Residue swaps in a nanobody modelled against a SWIM-type domain-containing protein from Oomycota

A phenylalanine set among glycines, in a loop between two helices, is the most distinctive feature of the site studied here. It belongs to a SWIM-type domain-containing protein from Oomycota, the target, and the binder facing it is a nanobody of 117 residues. All structures are modelled, and the effect of each swap on binding is judged in silico, from a model's own rating of the interface; nothing here is measured.

Target sequence: MTDALGASVLRHVLQDVKAHGGAFTETHGHLLATLSEADLQLLQSASELVERRTVTKVTAVPSGRVFFRINSLNQFHQHQHSDSFDTSMESSSGPSYYNCFDHYCSCVTFHQTTVMDPSAMCKHMVALLLADASGKCVAMTIQDVDLPKMLGPAAPDQTY
Starting nanobody sequence: QVQLQESGGGLVQAGGSLRLSCKASGITFRGSIMTWYRQAPGKERELVALILSEGLAFTVDSVKGRFTISRDNVQNTVYLEMNNLKPEDTAVYYCNAFDSSTSRRYWGQGTQVTVSS

Predicted complex (target, then binder):
Amino acid sequence: MTDALGASVLRHVLQDVKAHGGAFTETHGHLLATLSEADLQLLQSASELVERRTVTKVTAVPSGRVFFRINSLNQFHQHQHSDSFDTSMESSSGPSYYNCFDHYCSCVTFHQTTVMDPSAMCKHMVALLLADASGKCVAMTIQDVDLPKMLGPAAPDQTY
Amino acid sequence: QVQLQESGGGLVQAGGSLRLSCKASGITFRGSIMTWYRQAPGKERELVALILSEGLAFTVDSVKGRFTISRDNVQNTVYLEMNNLKPEDTAVYYCNAFDSSTSRRYWGQGTQVTVSS
Repeated sequence: MTDALGASVLRHVLQDVKAHGGAFTETHGHLLATLSEADLQLLQSASELVERRTVTKVTAVPSGRVFFRINSLNQFHQHQHSDSFDTSMESSSGPSYYNCFDHYCSCVTFHQTTVMDPSAMCKHMVALLLADASGKCVAMTIQDVDLPKMLGPAAPDQTY
Repeated sequence: QVQLQESGGGLVQAGGSLRLSCKASGITFRGSIMTWYRQAPGKERELVALILSEGLAFTVDSVKGRFTISRDNVQNTVYLEMNNLKPEDTAVYYCNAFDSSTSRRYWGQGTQVTVSS
């Protein structure tokens, strides 16, 4: 998670980059170069999510409402399936994706941190800002009637 | 151990071109933010260009339009393409990596670029 200064810097830079057609200015580069090691680590974790094409921009029609869905990079339960790891399966019980907006994420880290710092961002929020600014979102279109189902709790056979 | 090896420097006439390379080993290159710095004689080291692992990049205004940073995540190499070189570009150019897996910065030894008028 970012601290308050780091969150302000990252949000400002990425919103300005989007406004400049996805190009950094010199001021943006100097601001990023001054980030703390923790914030740089967060930015890099977000950059990896973008590079692996995990960030989907979901647009509902005809309303035009948008949210972002970010797939988990490390879904041992489905992708790498390996019994060489701990069979307790607590790591595999986490969600396979997160629903995000520019001020919200469904991840546990966001919910735990924003109680203490409402301006904080998790890596998923930084990733959606970065992907949107750089034009690297995967695009998806849905119907408005399906929006509550996609934003609801993820569970097998759920239609909500 | 971590090694950042710069190459491609040398002597060039004004208006000429050079391509610097920095090959990284011992870091998680795909998980790194790569930066070029330069230091002219008697001056402080200054930022030249930065590139994120996903490819978003910038260059400072003094070299904008002349220098381009790029990276090859398969070859673990970052590049600085330098065109229309000017005498004020004369400096030692340093590669820097921020490796998110260690949360540490690493520096190369530097490569000399000399632009003669």

Residues are numbered sequentially along each chain, so nanobody positions do not follow an antibody numbering scheme. The phenylalanine is the target's F24, in the loop running from G21 to T25. Around it lie helical residues of mixed character: nonpolar V17, L40, L43 and L130, polar Q41, Q44 and S47, and acidic E26, E37, E48 and E51. Basic R52 and K136 sit at the edge. In the starting design, binder residues L56 and F58 (CDR2) pack on the target's F24, binder F98 (CDR3) packs on the target's E37, L40 and Q41, and binder I33 (CDR1) packs on the target's L43 and Q44. Two salt bridges add to this, from binder R30 to the target's E51 and from binder E54 to the target's K136. Each variant below is compared with the parent, the best design so far.

The first variant carries G31Y+S32A, two neighboring swaps in CDR1, and is predicted to be deleterious. In the parent, both binder residues make only slight contact with the target's Q44. The model reaches no reliable pose for the variant, so its new contacts cannot be read, and the light contacts of the old residues do not explain the loss. The starting design remains the parent.

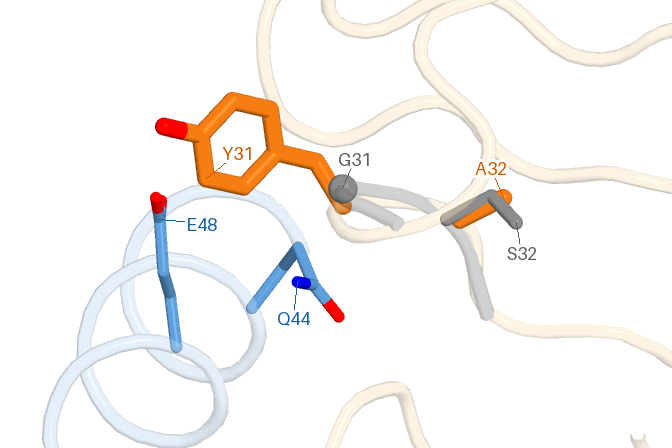
G31Y and S32A near the target's Q44 and E48, with the variant laid onto the earlier design's pose; old side chains are gray, new ones orange and target residues blue. Here and below, any dashes link polar atoms that lie close in one sampled model; the text goes by what most predictions agree on, which may be fewer bonds.

The next variant combines R30G in CDR1 with E54L in CDR2. The modelled interaction gets weaker. Binder R30 pairs with the target's E51 in the parent, while binder E54 pairs with the target's K136 and also packs on S47, V50, E51 and L130. Neither glycine nor leucine carries a charge, so both salt bridges must go, which may be costly in this particular pose. The variant's own pose is not dependable, and the parent is unchanged.

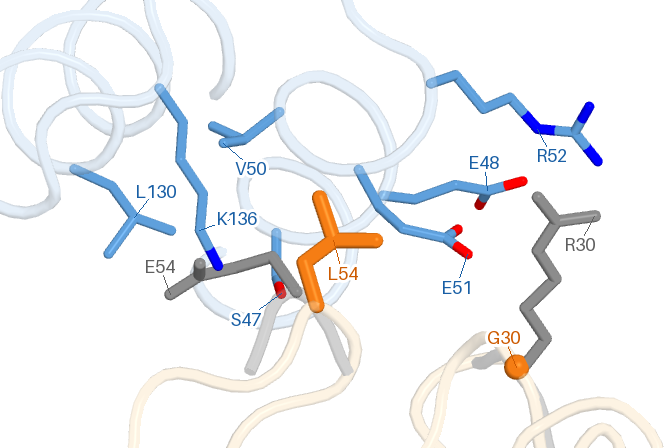
R30G and E54L near the target's S47, E48, V50, E51, R52, L130 and K136, with the variant laid onto the earlier design's pose.

E54G+G55D+S103N places two swaps in CDR2 and one in CDR3, and is predicted to be strongly beneficial. The whole pose shifts. Binder G54 now only grazes the target's E51, D55 has no steady partner, and N103 touches E37 and Q41 lightly where S103 had hydrogen-bonded to Q41. The salt bridges of E54 and R30 are both gone, so neither is indispensable once the pose moves. In return, binder I33 gains packing on the target's L40, and binder Y37 on A33. These gains look modest beside the size of the improvement, which the contacts do not fully explain, and the three swaps cannot be separated. All three are carried forward in the new parent.

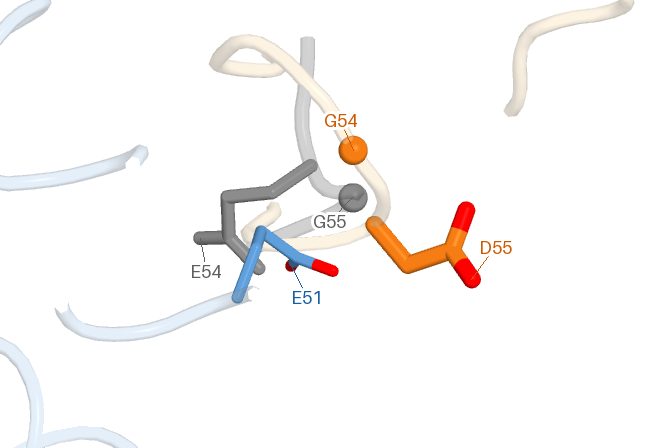
E54G and G55D near the target's E51, with the old binder laid onto the new pose.

S100A+R105V changes two CDR3 positions, and the modelled interaction gets stronger. In the parent, the side chain of binder R105 hydrogen-bonds to the backbone of the target's L35 and packs on L40; V105 keeps only light contact with E37 and L40. Binder A100, by contrast, packs on the target's Q44, which S100 merely touched. Elsewhere, the backbone of binder G31 gains a hydrogen bond to Q44, and binder D61 packs on F24. Perhaps these small gains outweigh the lost arginine contacts, but the share of each swap is unknown. Both are kept in the parent.

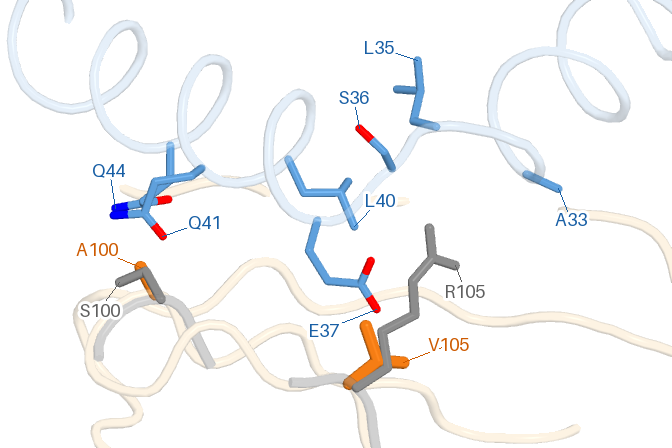
S100A and R105V near the target's A33, L35, S36, E37, L40, Q41 and Q44.

With S32D+F58L, a CDR1 swap joins one in CDR2, and the pair is predicted to be strongly deleterious. Binder D32 touches the target's Q44 as lightly as S32 did. At position 58 the change is larger: the parent's phenylalanine packs on the target's V17, F24 and L130, whereas leucine reaches only F24. Binder L56 also loses its packing on S47. Leucine is smaller than phenylalanine and has no aromatic ring, which probably leaves this nonpolar patch less well covered. The parent stays as it is.

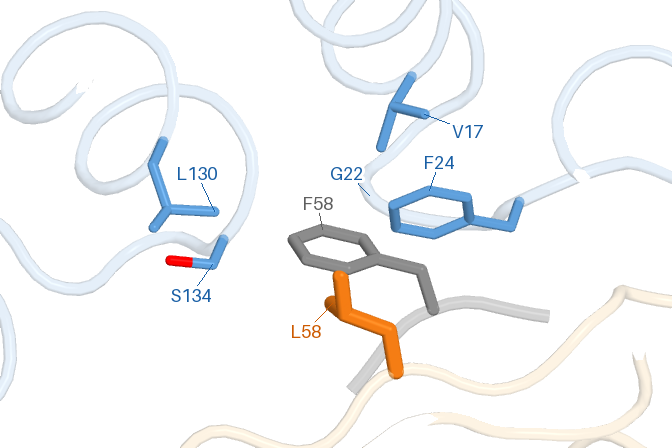
F58L near the target's V17, G22, F24, L130 and S134.

L56F+F98Y+N103D spans CDR2 and CDR3. The modelled interaction gets much weaker, and no trustworthy pose emerges. In the parent, binder L56 packs on the target's S47, V50 and K136, binder F98 packs on E37, L40 and Q41, and N103 lightly touches E37 and Q41. One likely contributor is the aspartate, which brings a negative charge close to the acidic E37, though the three swaps cannot be told apart. None is adopted.

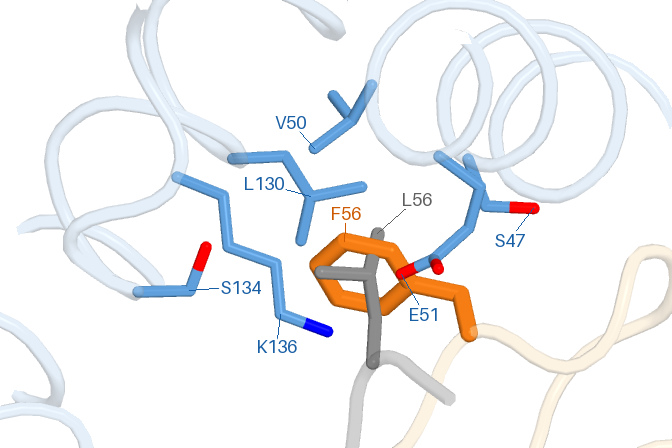
L56F near the target's S47, V50, E51, L130, S134 and K136.

G31H+V105H puts a histidine in CDR1 and another in CDR3, and is predicted to be deleterious. Binder H105 packs on the target's E37, more than V105 managed, but H31 loses the backbone hydrogen bond to Q44 and only brushes Q44 and E48. Binder L47, V60 and D61 all stop packing on F24. This retreat from a large aromatic residue may account for the loss. The parent does not change.

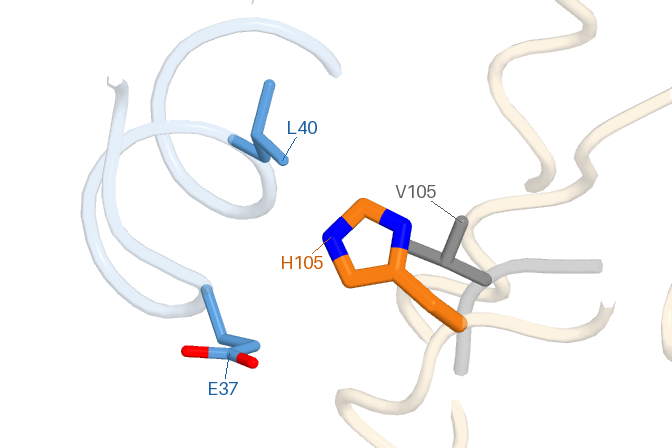
V105H near the target's E37 and L40.

G31H+T59V pairs the same CDR1 swap with one in CDR2, and is predicted to be neutral. This time binder H31 hydrogen-bonds to the target's E48 in place of the backbone bond to Q44. Binder V59 keeps the backbone-to-backbone hydrogen bond with F24 that T59 makes, and the side chain of binder K64 gains a bond to the backbone of G21. The bond at 59 runs through the backbone, so losing threonine's hydroxyl probably matters little here. With no gain over the parent, neither swap is carried forward.

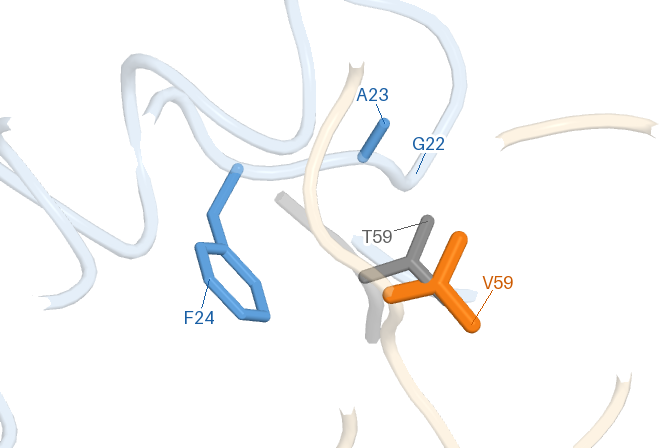
T59V near the target's G22, A23 and F24.

F58V+T59M+A100L changes two adjacent CDR2 residues and one in CDR3; it is predicted to be strongly deleterious. The parent's F58 packs on the target's V17, F24 and L130, T59 bonds to the backbone of F24, and A100 packs on Q44. What replaces these contacts is unclear, because the variant's pose is unreliable. Valine is much smaller than phenylalanine and may fill the nonpolar patch poorly, but the other swaps could share the blame. The parent is retained.

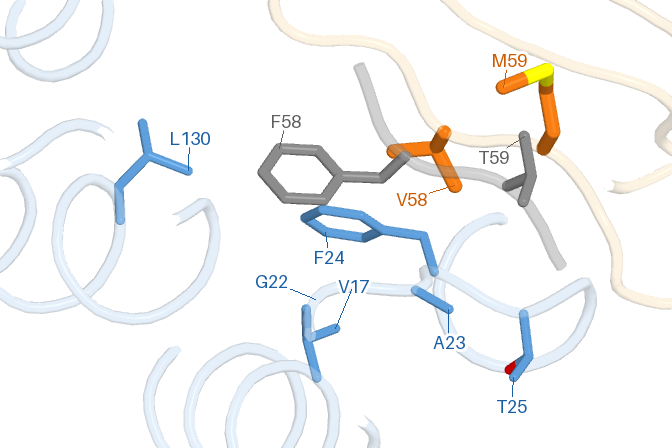
F58V and T59M near the target's V17, G22, A23, F24, T25 and L130.

In S32N+L52Y+F58I, one CDR1 swap accompanies two in CDR2, and the modelled interaction gets much weaker. Binder S32 has little to lose, with only a light touch on the target's Q44. Binder L52 packs on L43, S47 and L130, and F58 on V17, F24 and L130, so two nonpolar anchors change at once. Isoleucine lacks the aromatic ring of F58, a plausible part of the cost. The model offers no firm pose, and the parent stands.

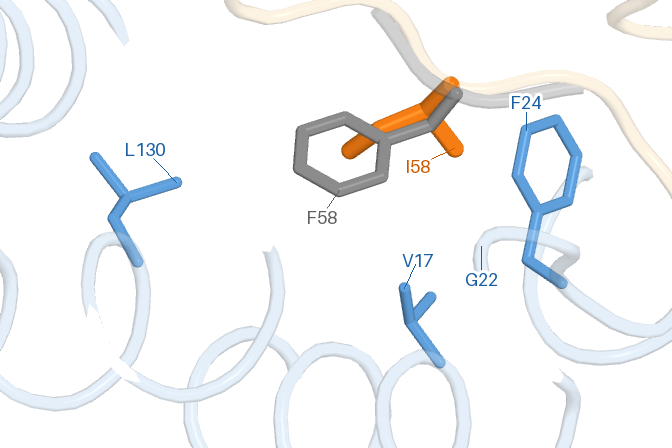
F58I near the target's V17, G22, F24 and L130, with the variant laid onto the earlier design's pose.

G31R+L56I alters one residue in CDR1 and one in CDR2, and is predicted to be beneficial. Binder R31 forms a salt bridge with the target's E48, giving up G31's backbone bond to Q44. Binder I56 keeps the packing on S47, V50 and K136 and adds L130 and S134. Nearby, binder F58 also reaches L14, and the backbone of T59 bonds to that of G22 as well as F24; the bond from binder S53 to S47 is lost. The opposite charges of R31 and E48 suggest one source of the gain, though L56I may contribute too. Both swaps enter the new parent.

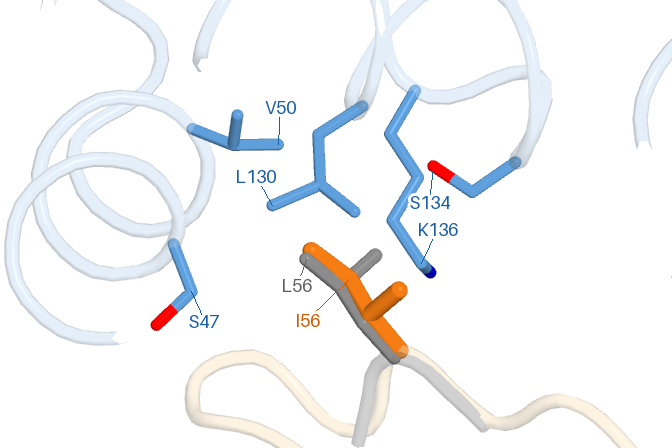
L56I near the target's S47, V50, L130, S134 and K136.

L52M+T59V+F98M makes two swaps in CDR2 and one in CDR3, and is predicted to be strongly deleterious. Binder L52 packs on the target's L43, S47 and L130 in the parent, and F98 on E37, L40 and Q41. T59V was tolerated beside G31H, which draws suspicion toward the two methionines, although the parent has changed since. Methionine is flexible and not aromatic, so it may be a poor stand-in for F98. Without a settled pose this remains a guess, and no swap is kept.

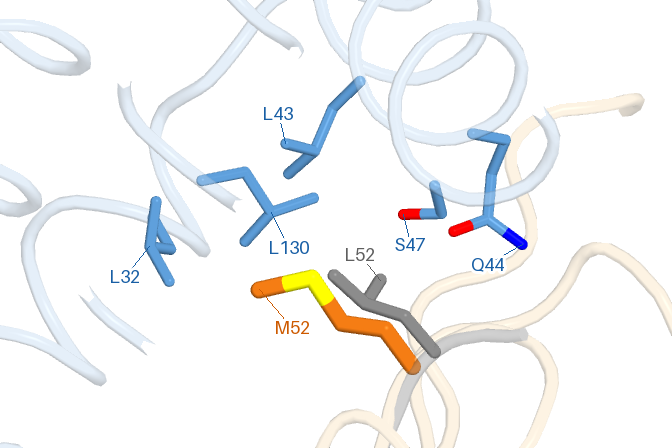
L52M near the target's L32, L43, Q44, S47 and L130.

F58Y+F98Y turns a phenylalanine in CDR2 and another in CDR3 into tyrosines. The modelled interaction gets much weaker. The parent's F58 packs on the target's L14, V17, G22, F24, L130 and S134, and F98 on E37, L40 and Q41. Tyrosine preserves the ring and adds a polar hydroxyl, which may be unwelcome in such largely nonpolar contacts. The swaps are not separated, the pose is uncertain, and the parent is unchanged.

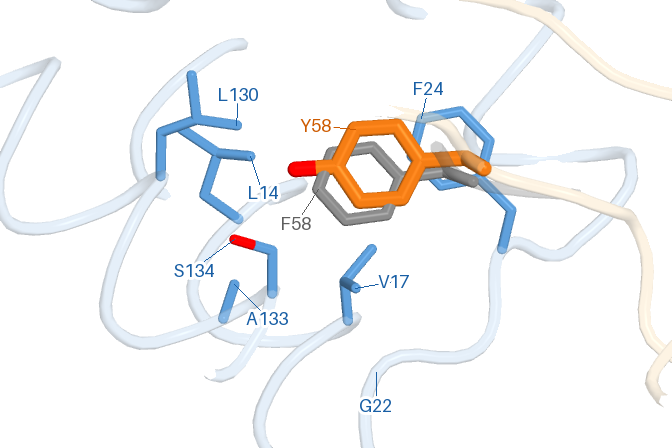
F58Y near the target's L14, V17, G22, F24, L130, A133 and S134.

S53R+T59Y, both in CDR2, is predicted to be strongly deleterious. Binder R53 gains salt bridges with the target's E48 and E51, yet it gives up S53's hydrogen bond to Q44 and packing on S47, and it sits near the like-charged R52. Binder Y59 keeps the backbone bond to F24 but not the one to G22. Binder F58 loses L14 and G22, and V60 loses F24. New bonds to the target appear from R31, S62 and K64. The result suggests that added charge pairs do not repay the weakened packing around the loop. The parent remains.

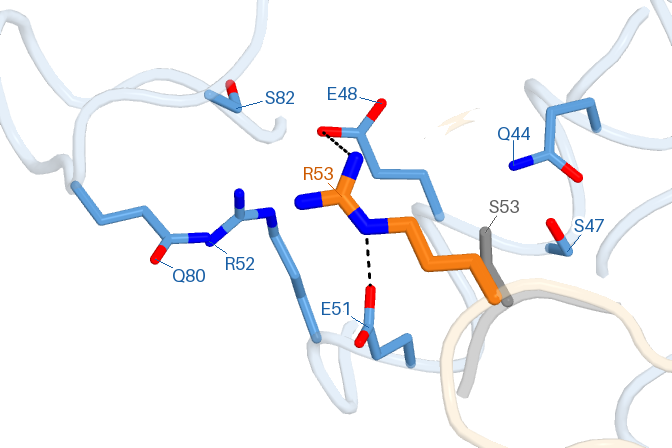
S53R near the target's Q44, S47, E48, E51, R52, Q80 and S82.

I56V+F58I trims two CDR2 side chains, and the modelled interaction gets much weaker. Binder I56 packs on the target's S47, V50, L130, S134 and K136, while F58 covers L14, V17, G22, F24, L130 and S134. Both replacements are smaller than what they replace, so packing is probably lost, but the pose is too uncertain to show where. Neither swap is adopted.

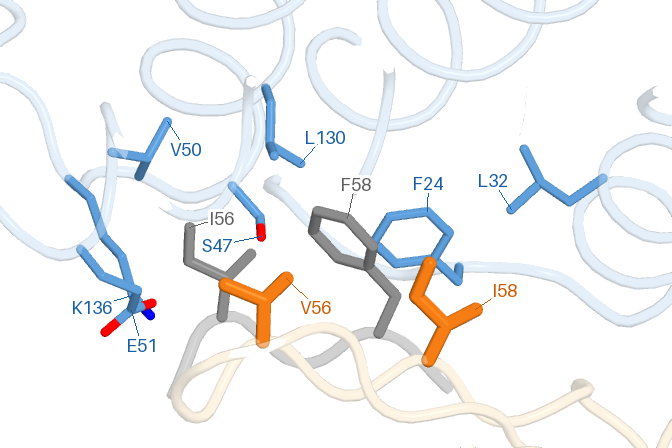
I56V and F58I near the target's F24, L32, S47, V50, E51, L130 and K136.

F58S+T59W+N103Y changes two neighbors in CDR2 and one residue in CDR3, and is predicted to be strongly deleterious. Serine is small and polar where the parent's F58 packs on the target's mostly nonpolar patch around F24, a likely part of the loss. T59's backbone bonds to G22 and F24, and N103's packing on E37, are also put at risk by the bulkier tryptophan and tyrosine. The variant has no dependable pose, and the parent is kept.

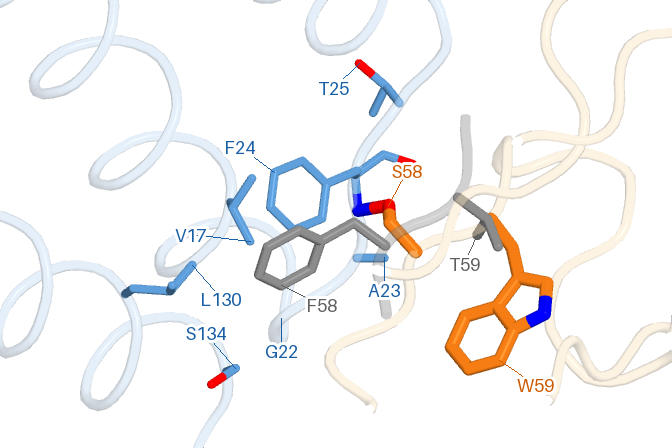
F58S and T59W near the target's V17, G22, A23, F24, T25, L130 and S134.

F58I+F98L replaces the phenylalanines of CDR2 and CDR3 with aliphatic residues. It, too, is predicted to be strongly deleterious. The parent's F58 packs around the target's F24, and F98 lies on E37, L40 and Q41. Both swaps remove an aromatic ring while staying nonpolar, which suggests that greasiness alone is not enough. With no reliable pose, the two cannot be weighed separately, and the parent stays.

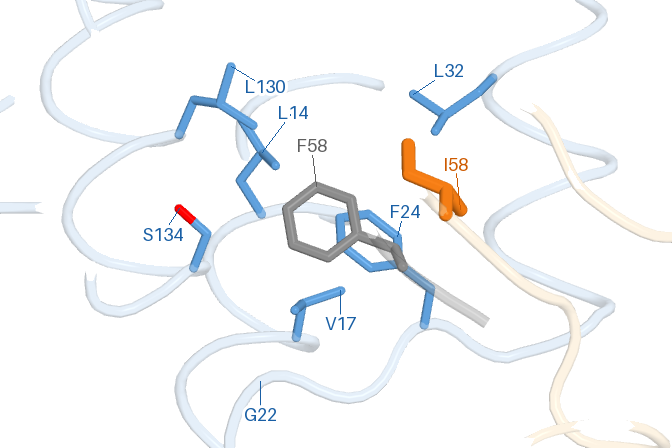
F58I near the target's L14, V17, G22, F24, L32, L130 and S134.

D55E+N103I pairs a CDR2 swap with one in CDR3, and the modelled interaction gets much weaker. Binder D55 only brushes the target's K136, and glutamate keeps its charge while adding length. Binder N103 packs on E37; isoleucine is nonpolar and may suit that charged neighbor less well. The pose is unsettled, so this is tentative, and the parent is unchanged.

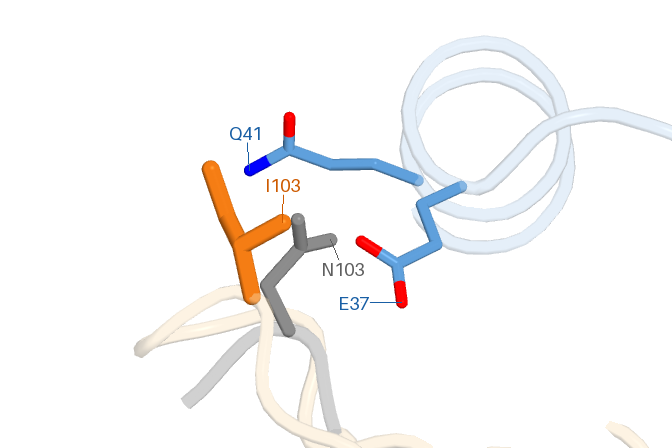
N103I near the target's E37 and Q41.

The overall best is therefore the parent formed with G31R+L56I. Relative to the start it carries G31R, E54G, G55D, L56I, S100A, S103N and R105V, and its modelled interaction is much stronger, with a confidently predicted interface.

Final nanobody sequence: QVQLQESGGGLVQAGGSLRLSCKASGITFRRSIMTWYRQAPGKERELVALILSGDIAFTVDSVKGRFTISRDNVQNTVYLEMNNLKPEDTAVYYCNAFDASTNRVYWGQGTQVTVSS

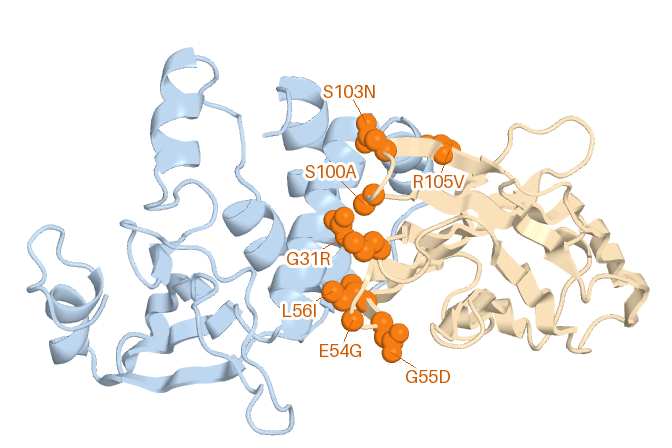
The whole final complex, with the target pale blue, the binder pale orange, and the side chains that differ from the start shown as orange spheres.

The predictions favor a binder that covers the target's F24 loop and the neighboring helices with well-fitted nonpolar side chains. Binder position 58 is the clearest case: phenylalanine packs around F24, and every variant replacing it, with leucine, valine, isoleucine, tyrosine or serine, fares far worse. Position 98 follows the same pattern, with phenylalanine over the target's E37, L40 and Q41, and tyrosine, methionine and leucine all in losing company. These swaps never come alone, so the evidence is consistent rather than isolated.

At position 56 the predictions favor an aliphatic side chain, leucine or, in the best design, isoleucine; phenylalanine and valine appear only in weaker variants. Leucine at 52 is likewise best left alone. Position 59 serves the target's loop through its backbone: valine is tolerated once, but methionine, tyrosine and tryptophan occur only in poor combinations. Serine at 53 bonds to the target's Q44, and arginine there comes with a large loss despite new salt bridges.

Charge seems to help most at position 31, where arginine can meet the target's E48; histidine is neutral or worse depending on its partner, and tyrosine accompanies a loss. In CDR3, the predictions favor small alanine at 100 and asparagine at 103, near E37, with valine at 105. Glycine at 54 and aspartate at 55 arrive together with N103, so their separate worth is unknown. What to avoid, as far as these models show, is shrinking or polarizing the aromatic anchors, or buying a new charge pair at the expense of packing around F24.